The starting design was a 74-residue helical minibinder that lay with its third and fourth helices against the target, an Activator of Hsp90 ATPase homologue 1/2-like C-terminal domain-containing protein from Chloroflexota.

Target sequence: MADVEKSRTIRAPIAAVWAALTDVDGIEGWMGVGQVQELDLTIGGRIAFFGDSTTGAFTVIDRPRRLAYTWRQAEWPAGWADSRVEWELSPAAEGTTVRLCHSHFPNEAERVSHDEGWDTYFLDPLQSRLESAD

Starting binder sequence: SEELKRAVENLSPIEKKVLYILLEYGSFIGAFKALEYLQKISQESTKKVVKIFVELKKDEELGEKVYEELKAMQ

Backbone model:
């Protein structure tokens, strides 16, 4: 089973991209008001969205380049291991290259649905918001 | 369980609508737009519905009964 991997060059400074992934107001600016349930930006701190249907814990916080956290859906059985989300940001000539890797899915159905969801509900609105701030 | 059935009965109309959509799709991702909508209105309502959905998935018989009752309300 392959990982989900995405890459986009967003026409925004790396600091703005970082804030859009780590600050509640920054995240909600593209994800929508109220969509962040909890965000404790520290190693082991909780990140949660959408009524706790999606939750995780931070594993890497290397501002402004790398952010990682665990990821599970509330409906996943307790015996299933959490999946892993990793973001990597790098400067580019016309903005910031944003790489996303989501790995350790419990099954192919979860991988496929999240693959589609990352583009539709995360990366498309994130890019649109950051590029429209001009 | 009777507690779970009572919890469903006590949901508001919008909470019942979202639960119905979750049960119809069978997953949070499939029903994402409904979940997003309720979350925008109330984080606590969404958290409550999410918990109920997870518990109904563990009790297939009650889950099916609840789905049919909510479907009839549409």
């Amino acid at each position: 089973m392959a990982d989900v991997e995405k890459s986009r060059t967003i026409r925004a400074p790396i600091a703005a991209v970082w804030a859009a992934l780590t600050d509640v107001d920054g995240i909600e600016g593209w994800m929508g008001v109220g969509q962040v349930q909890e965000l404790d930006l520290t190693i082991g701190g909780r990140i949660a969205f959408f009524g706790d249907s999606t939750t995780g814990a931070f594993t890497v916080i290397d501002r402004p380049r790398r952010l990682a956290y665990t990821w599970r859906q509330a409906e996943w059985p307790a015996g299933w291991a959490d999946s892993r989300v990793e973001w990597e940001l790098s400067p580019a000539a016309e903005g910031t290259t944003v790489r996303l890797c989501h790995s350790h899915f419990p099954n192919e159905a979860e991988r496929v649905s999240h693959d589609e969801g990352w583009d539709t509900y995360f990366l498309d609105p994130l890019q649109s918001r950051l590029e429209s701030a001009d | 369980s009777e507690e779970l059935k009572r919890a469903v009965e006590n949901l508001s109309p919008i909470e019942k609508k979202v639960l119905y959509i979750l049960l119809e799709y069978g997953s949070f991702i499939g029903a994402f737009k409904a979940l997003e909508y309720l979350q925008k209105i109330s984080q606590e309502s969404t958290k409550k519905v999410v918990k109920i959905f997870v518990e109904l998935k563990k009790d297939e018989e009650l889950g099916e009964k609840v789905y049919e009752e909510l479907k009839a309300m549409q």

The third helix reached from the target's Ala74 and Glu75, past its helical residues Ser113, His114 and Tyr121, to the loops carrying Gln35 and Phe50. The fourth ran along the target's Gly51, Asp52 and Ser53, with binder Lys47 and Lys57 forming salt bridges to target Asp52 and Glu75, respectively. All structures here were computed, and every effect on binding was inferred from how the modelled interface was rated, with nothing measured.

Trial 1 was V54F, in the fourth helix, where the binder's valine rested against target Ala74. The variant was predicted to bind far worse than the starting design, which remained the baseline. It could not be placed on the target with any confidence, so there were no new contacts to read. A phenyl ring was probably too bulky for a spot so close to the target's loop.

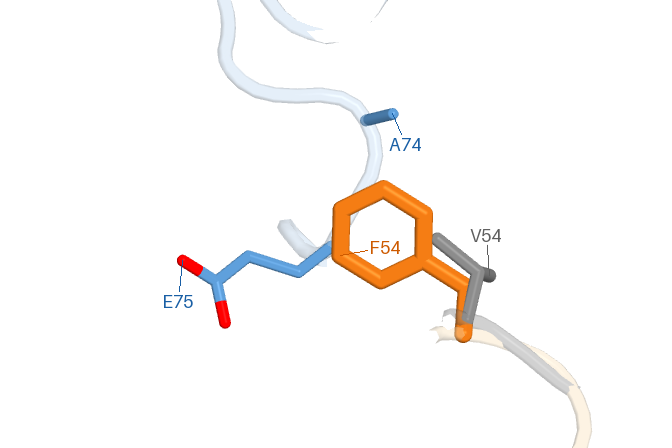
V54F laid onto the earlier design's pose near target Ala74 and Glu75, with the old side chain in gray, the new one in orange and target residues in blue. Here and below, any dashes link polar atoms that lie close in one sampled model; only those that persist from model to model count as bonds in the text.

In trial 2, F32T replaced a third-helix ring that lay against the target's Phe50 and Tyr121. This came out far behind in the prediction, and the model found no reliable binding arrangement. Threonine is short and partly polar, and presumably could not supply the hydrophobic surface that these aromatic residues had been meeting.

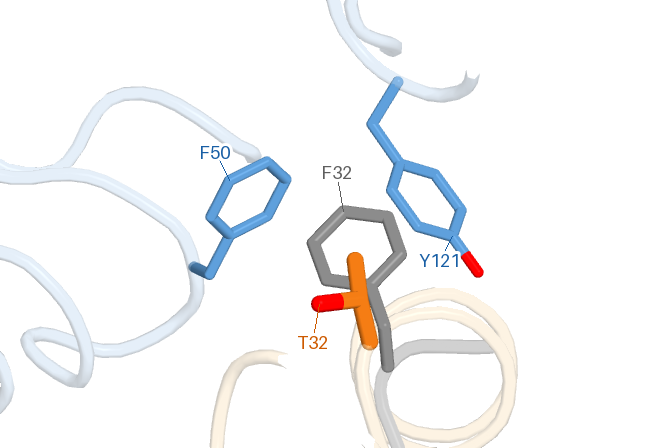
F32T beside target Phe50 and Tyr121.

Trial 3 tested Q39A. The binder's Gln39 hydrogen-bonded to the backbone of target Gly34 and Gly51 and to Gln37, and also leaned against Gln35 and Phe50. The replacement was expected to reduce affinity sharply. Alanine only grazed target Val33, Gly34 and Gln35, while binder Leu35 lost target Phe50 and the Lys47 salt bridge disappeared. In this pose the glutamine's amide seems to have tied the binder to both loops, which a methyl group cannot do.

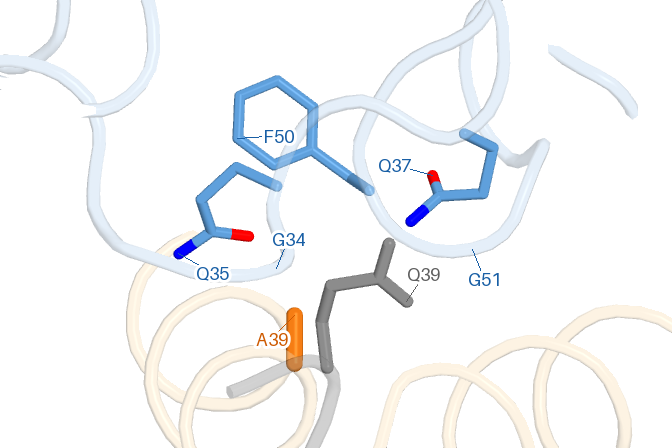
Q39A among target Gly34, Gln35, Gln37, Phe50 and Gly51.

Trial 4, E36D, shortened a third-helix residue whose interaction with target Gln35 was a backbone hydrogen bond. The result was a much poorer predicted binder. Asp36 still hydrogen-bonded to Gln35, but binder Leu35 no longer met target Phe50. These modest changes do not explain so large a drop, although aspartate's lower helix propensity may have contributed.

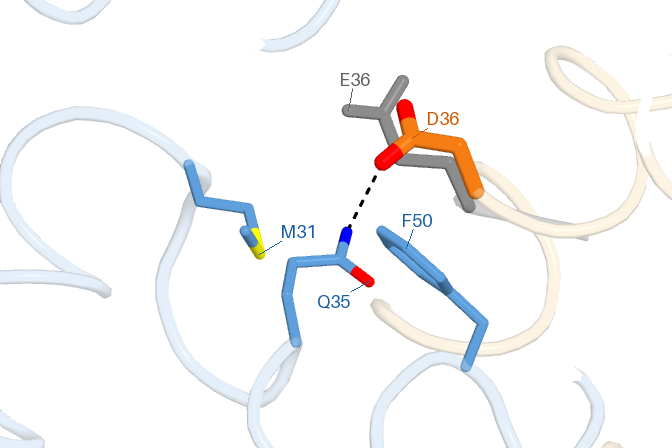
E36D with target Met31, Gln35 and Phe50.

Trial 5 was F28Y, near the beginning of the third helix. The binder's Phe28 sat against target Ser53, Ala74 and Glu75 and made a backbone hydrogen bond with Glu75. Adding the hydroxyl was predicted to be severely damaging. Tyrosine touched target Gln73 instead of the original partners, and the salt bridge from binder Lys57 to Glu75 was lost. The longer, polar-tipped ring apparently did not fit where phenylalanine had.

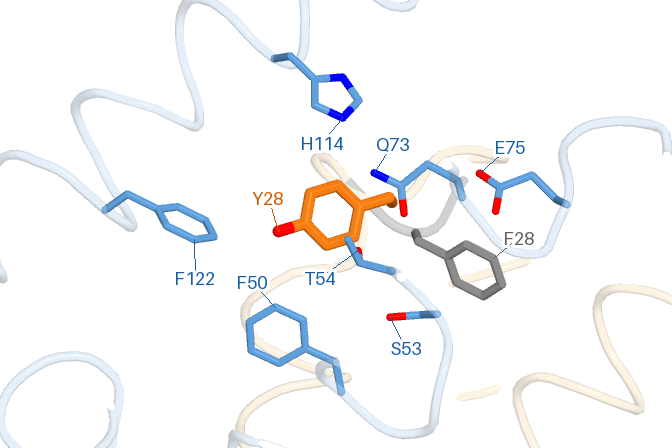
F28Y with nearby target residues, including Ser53, Gln73, Glu75 and His114.

Trial 6, F28S, exchanged the same ring, with its contacts to target Ser53, Ala74 and Glu75, for a small polar side chain. It was predicted to bind worse. Ser28 hydrogen-bonded to target Ser113, and the neighbouring binder Ser27 picked up hydrogen bonds to target Gln73 and Glu75. However, binder Gln43 lost its packing against target Gln37, and the Lys57 salt bridge broke. The new polar contacts evidently did not make up for these losses and the missing nonpolar bulk.

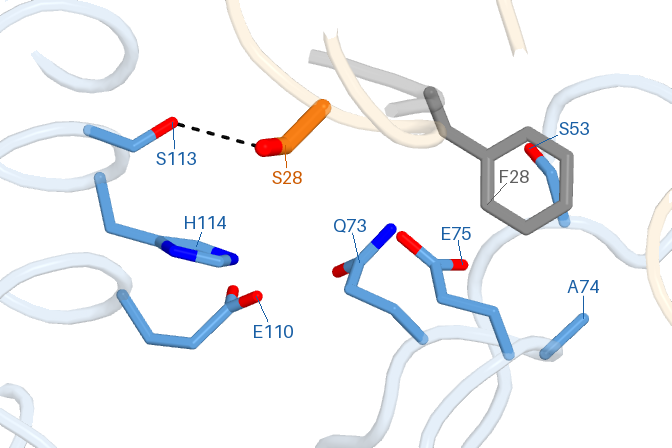
F28S with target residues including Ser53, Gln73, Glu75 and Ser113.

Trial 7 introduced V50F in the fourth helix, where the valine touched target Ser53. The prediction put it about level with the baseline, and it was not kept. The new ring still met Ser53, but the binder settled differently. Its Ser27 gained hydrogen bonds to target Gln73 and Glu75, while its Phe28 gave up Ser53, Ala74 and the backbone bond to Glu75. The gains and losses appear to have cancelled.

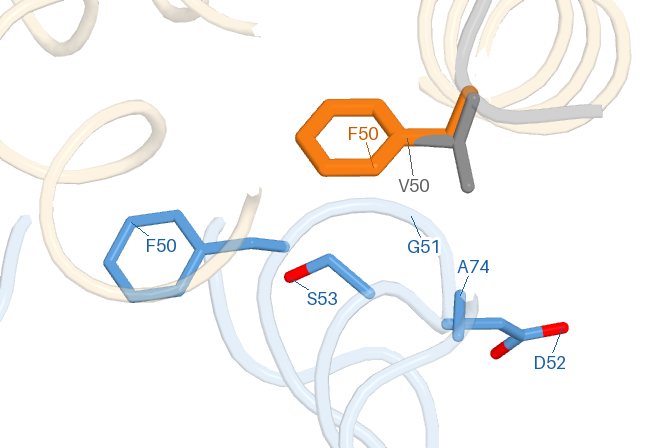
V50F beside target Phe50, Gly51, Asp52, Ser53 and Ala74.

In trial 8, I29R altered a third-helix residue that lay against the target's helical Ser113 and His114. The variant was predicted to bind much worse, and no trustworthy complex emerged. A long, charged side chain may have been hard to accommodate where a compact hydrophobic one had covered the target's helix.

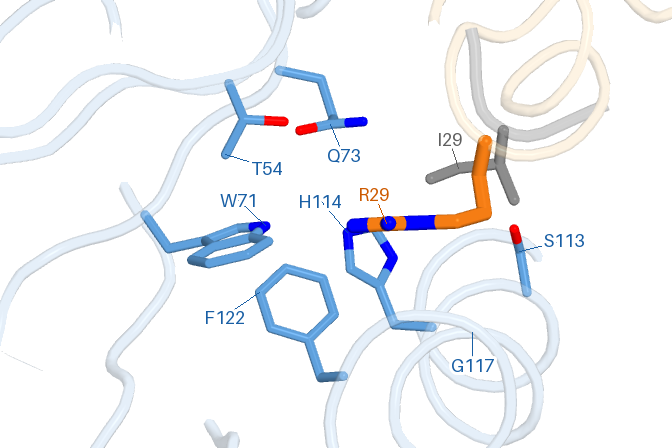
I29R with target residues including Trp71, Ser113, His114 and Phe122.

Trial 9 was F28P, again replacing the phenylalanine that met target Ser53, Ala74 and Glu75. It fell far behind in the prediction, with the binder's position left uncertain. Proline has little reach, restricts the backbone and has no amide hydrogen to donate, any of which could have upset a residue that used both side chain and backbone at the interface.

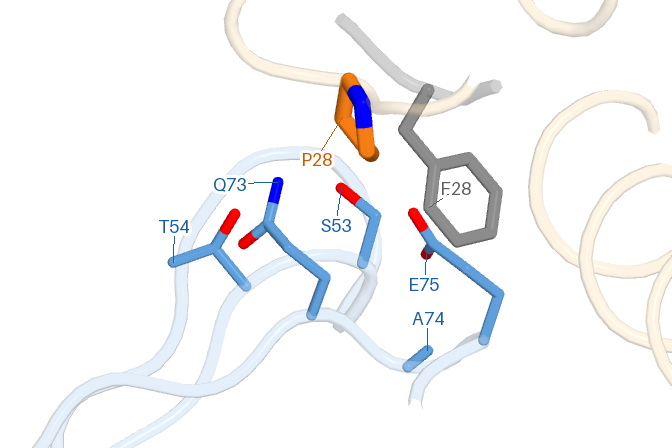
F28P near target Ser53, Gln73, Ala74 and Glu75.

Trial 10, F28K, put a positive charge in place of that ring beside target Ser53, Ala74 and Glu75. A large loss of affinity was expected, and once more the model gave no dependable placement. Although Glu75 offered an opposite charge, the likely cost of partly burying lysine's ammonium group may have outweighed any attraction.

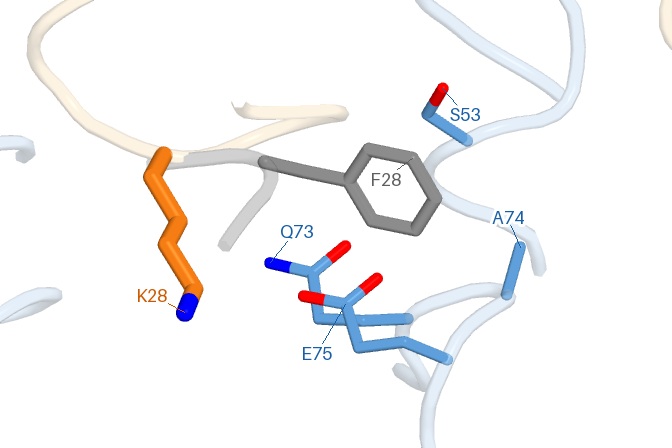
F28K near target Ser53, Gln73, Ala74 and Glu75.

Trial 11, F28L, offered an aliphatic side chain to the same target residues, Ser53, Ala74 and Glu75. This design was predicted to bind better and became the baseline. Leucine retained all of phenylalanine's contacts, including the backbone hydrogen bond. In the fourth helix, Lys47 added packing against target Asp52 and Val54 reached target Glu75, although binder Leu35 lost target Phe50. Taken with the other replacements here, this suggested a preference for a medium-to-large, wholly nonpolar side chain, with the smaller leucine perhaps letting the fourth helix sit closer.

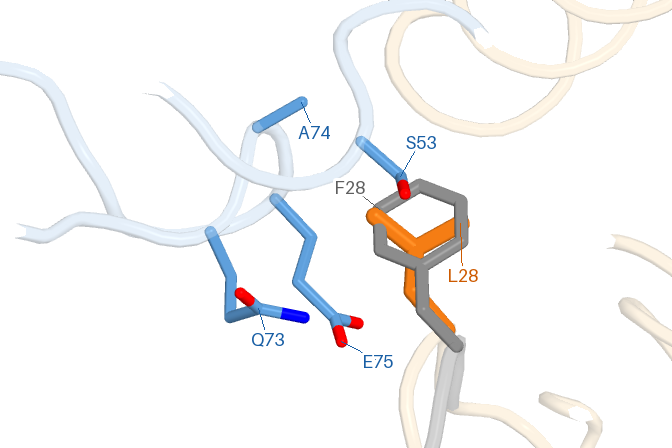
F28L near target Ser53, Gln73, Ala74 and Glu75.

Trial 12 added N10K to the Leu28 baseline, at a first-helix position that made no consistent contact with the target. Predicted binding was essentially unchanged, and the replacement was not carried forward. Lysine did not engage the target either, as one would expect so far from the interface.

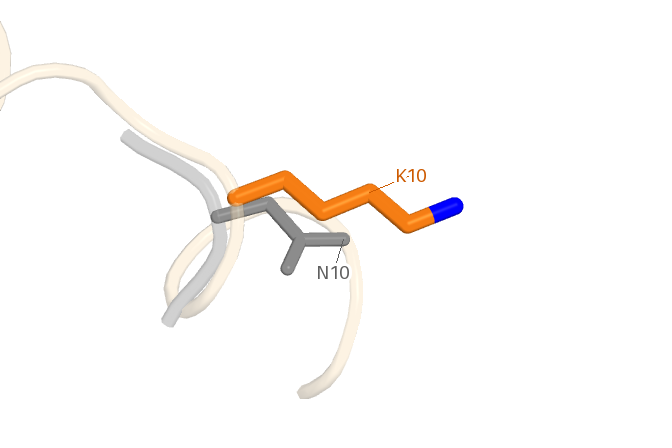
N10K, with no target residue close enough to be drawn.

Trial 13 made A31M in the third helix, where the alanine likewise had no persistent target contact. It was expected to enhance affinity greatly, and F28L/A31M became the baseline. The binder's new methionine lay against target Phe50 and Ser53, and the binder moved to a different pose. Leu28 left target Ser53 and Ala74 and lost its backbone bond to Glu75, while binder Ser27 hydrogen-bonded to Gln73 and Glu75. Those Ser27 bonds had also appeared with F28S and V50F without any net benefit. The likelier source of the gain was therefore the flexible, nonpolar methionine covering surface that alanine could not reach.

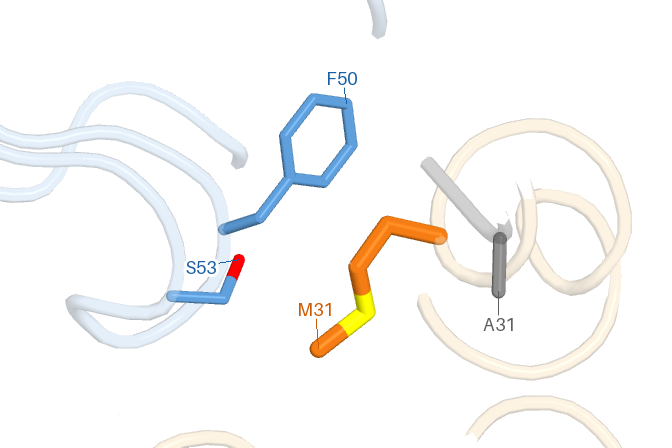
A31M against target Phe50 and Ser53, with the old binder laid onto the new pose.

Trial 14 tried Q39D on this baseline, in which the binder's Gln39 only brushed target Gly32 and Val33. The replacement was predicted to be tolerated, with no gain, and was not retained. Aspartate made no lasting contact, and binder Leu35 traded target Gly32 for Phe50. The contrast with Q39A probably reflected the pose, since the glutamine had already lost the hydrogen bonds it made in the starting design.

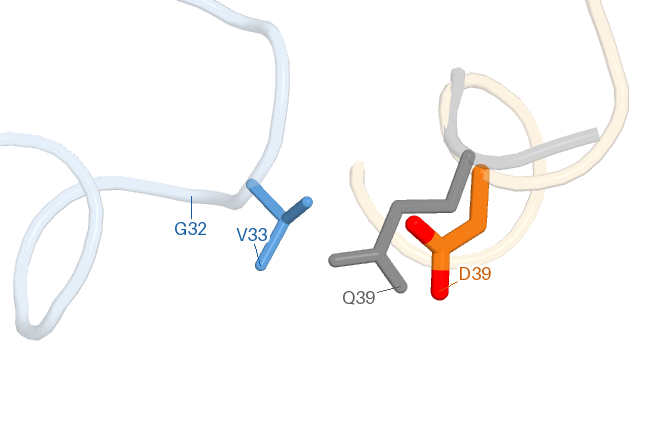
Q39D near target Gly32 and Val33.

Trial 15, Q39L, put a hydrophobic residue in place of the same glutamine, which lay lightly against target Gly32 and Val33. It came out neither ahead nor behind in the prediction, so the baseline stood. Leucine did settle against Val33, but that contact seemed to add little. With an acid and a hydrocarbon both accepted, the position appeared to have become peripheral.

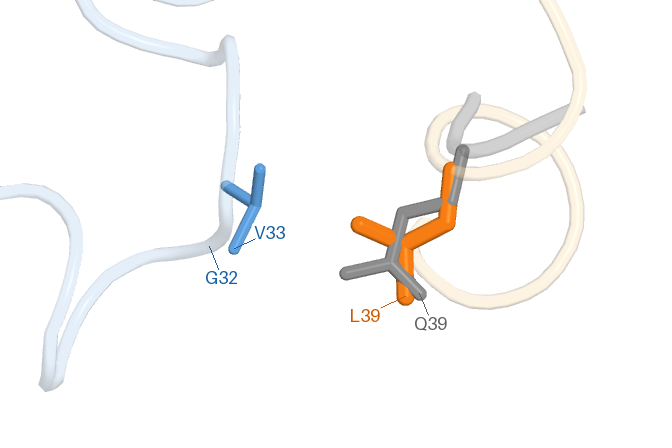
Q39L near target Gly32 and Val33.

Trial 16 was F32I. The binder's Phe32 now touched the target's Met31, Phe50, Tyr121 and Phe122. The variant was an equally good predicted binder, near enough, and was not adopted. Isoleucine held Tyr121 and Phe122 but lost the other partners. Binder Ile29 moved from target Tyr121 to Ser113, and Lys47 gained packing against Asp52, while Leu28 lost target Gln73 and Leu38 lost target Phe50. Hydrophobic bulk thus seemed to matter more here than aromaticity. That fits the result with threonine, though F32T had been tested in the starting design and is not a direct comparison.

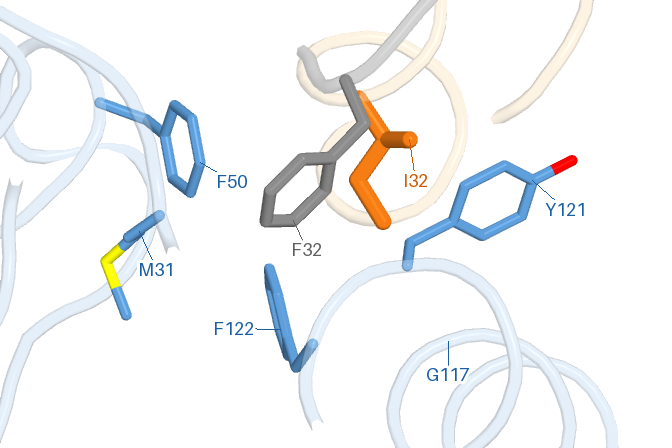
F32I among target Met31, Phe50, Gly117, Tyr121 and Phe122.

The best design overall was F28L/A31M, which had a confidently modelled interface and was predicted to bind far better than the start.

Final binder sequence: SEELKRAVENLSPIEKKVLYILLEYGSLIGMFKALEYLQKISQESTKKVVKIFVELKKDEELGEKVYEELKAMQ

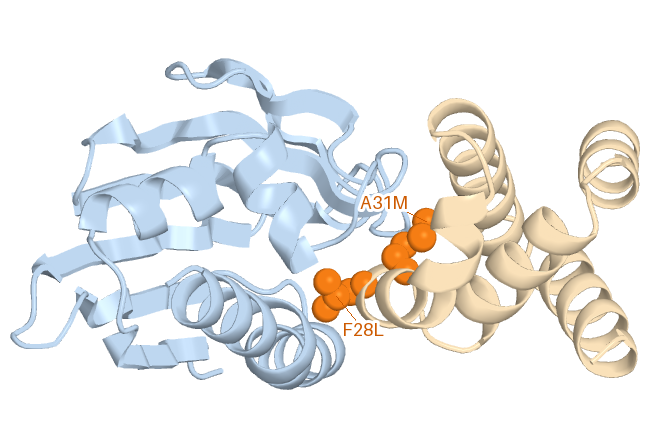
The final complex, with the target in pale blue, the binder in pale orange and the side chains that differ from the start as orange spheres.

For this target, the predictions favored a nonpolar face on the binder's third helix. That meant leucine at 28 against target Gln73, His114 and Phe122, isoleucine at 29 against Tyr121, methionine at 31 reaching Phe50 and Ser53, and phenylalanine or isoleucine at 32 against Tyr121 and Phe122. Polar contacts flanked this core, although they were not tested by replacement: binder Ser27 bonded to target Gln73 and Glu75, Gln43 to the backbone of Gly34 and Val36, and Lys47 to Asp52. In the fourth helix, a small side chain suited position 54 beside target Ala74, whereas position 50 tolerated a ring.

The predictions disfavored polar, charged or proline residues at binder position 28, arginine at 29, threonine at 32, aspartate at 36 and phenylalanine at 54, all as tested in the starting design. Position 39 appeared to need its glutamine while it bridged the target's loops, but accepted very different side chains in the final pose, so a position's needs had to be judged afresh once the binder had moved.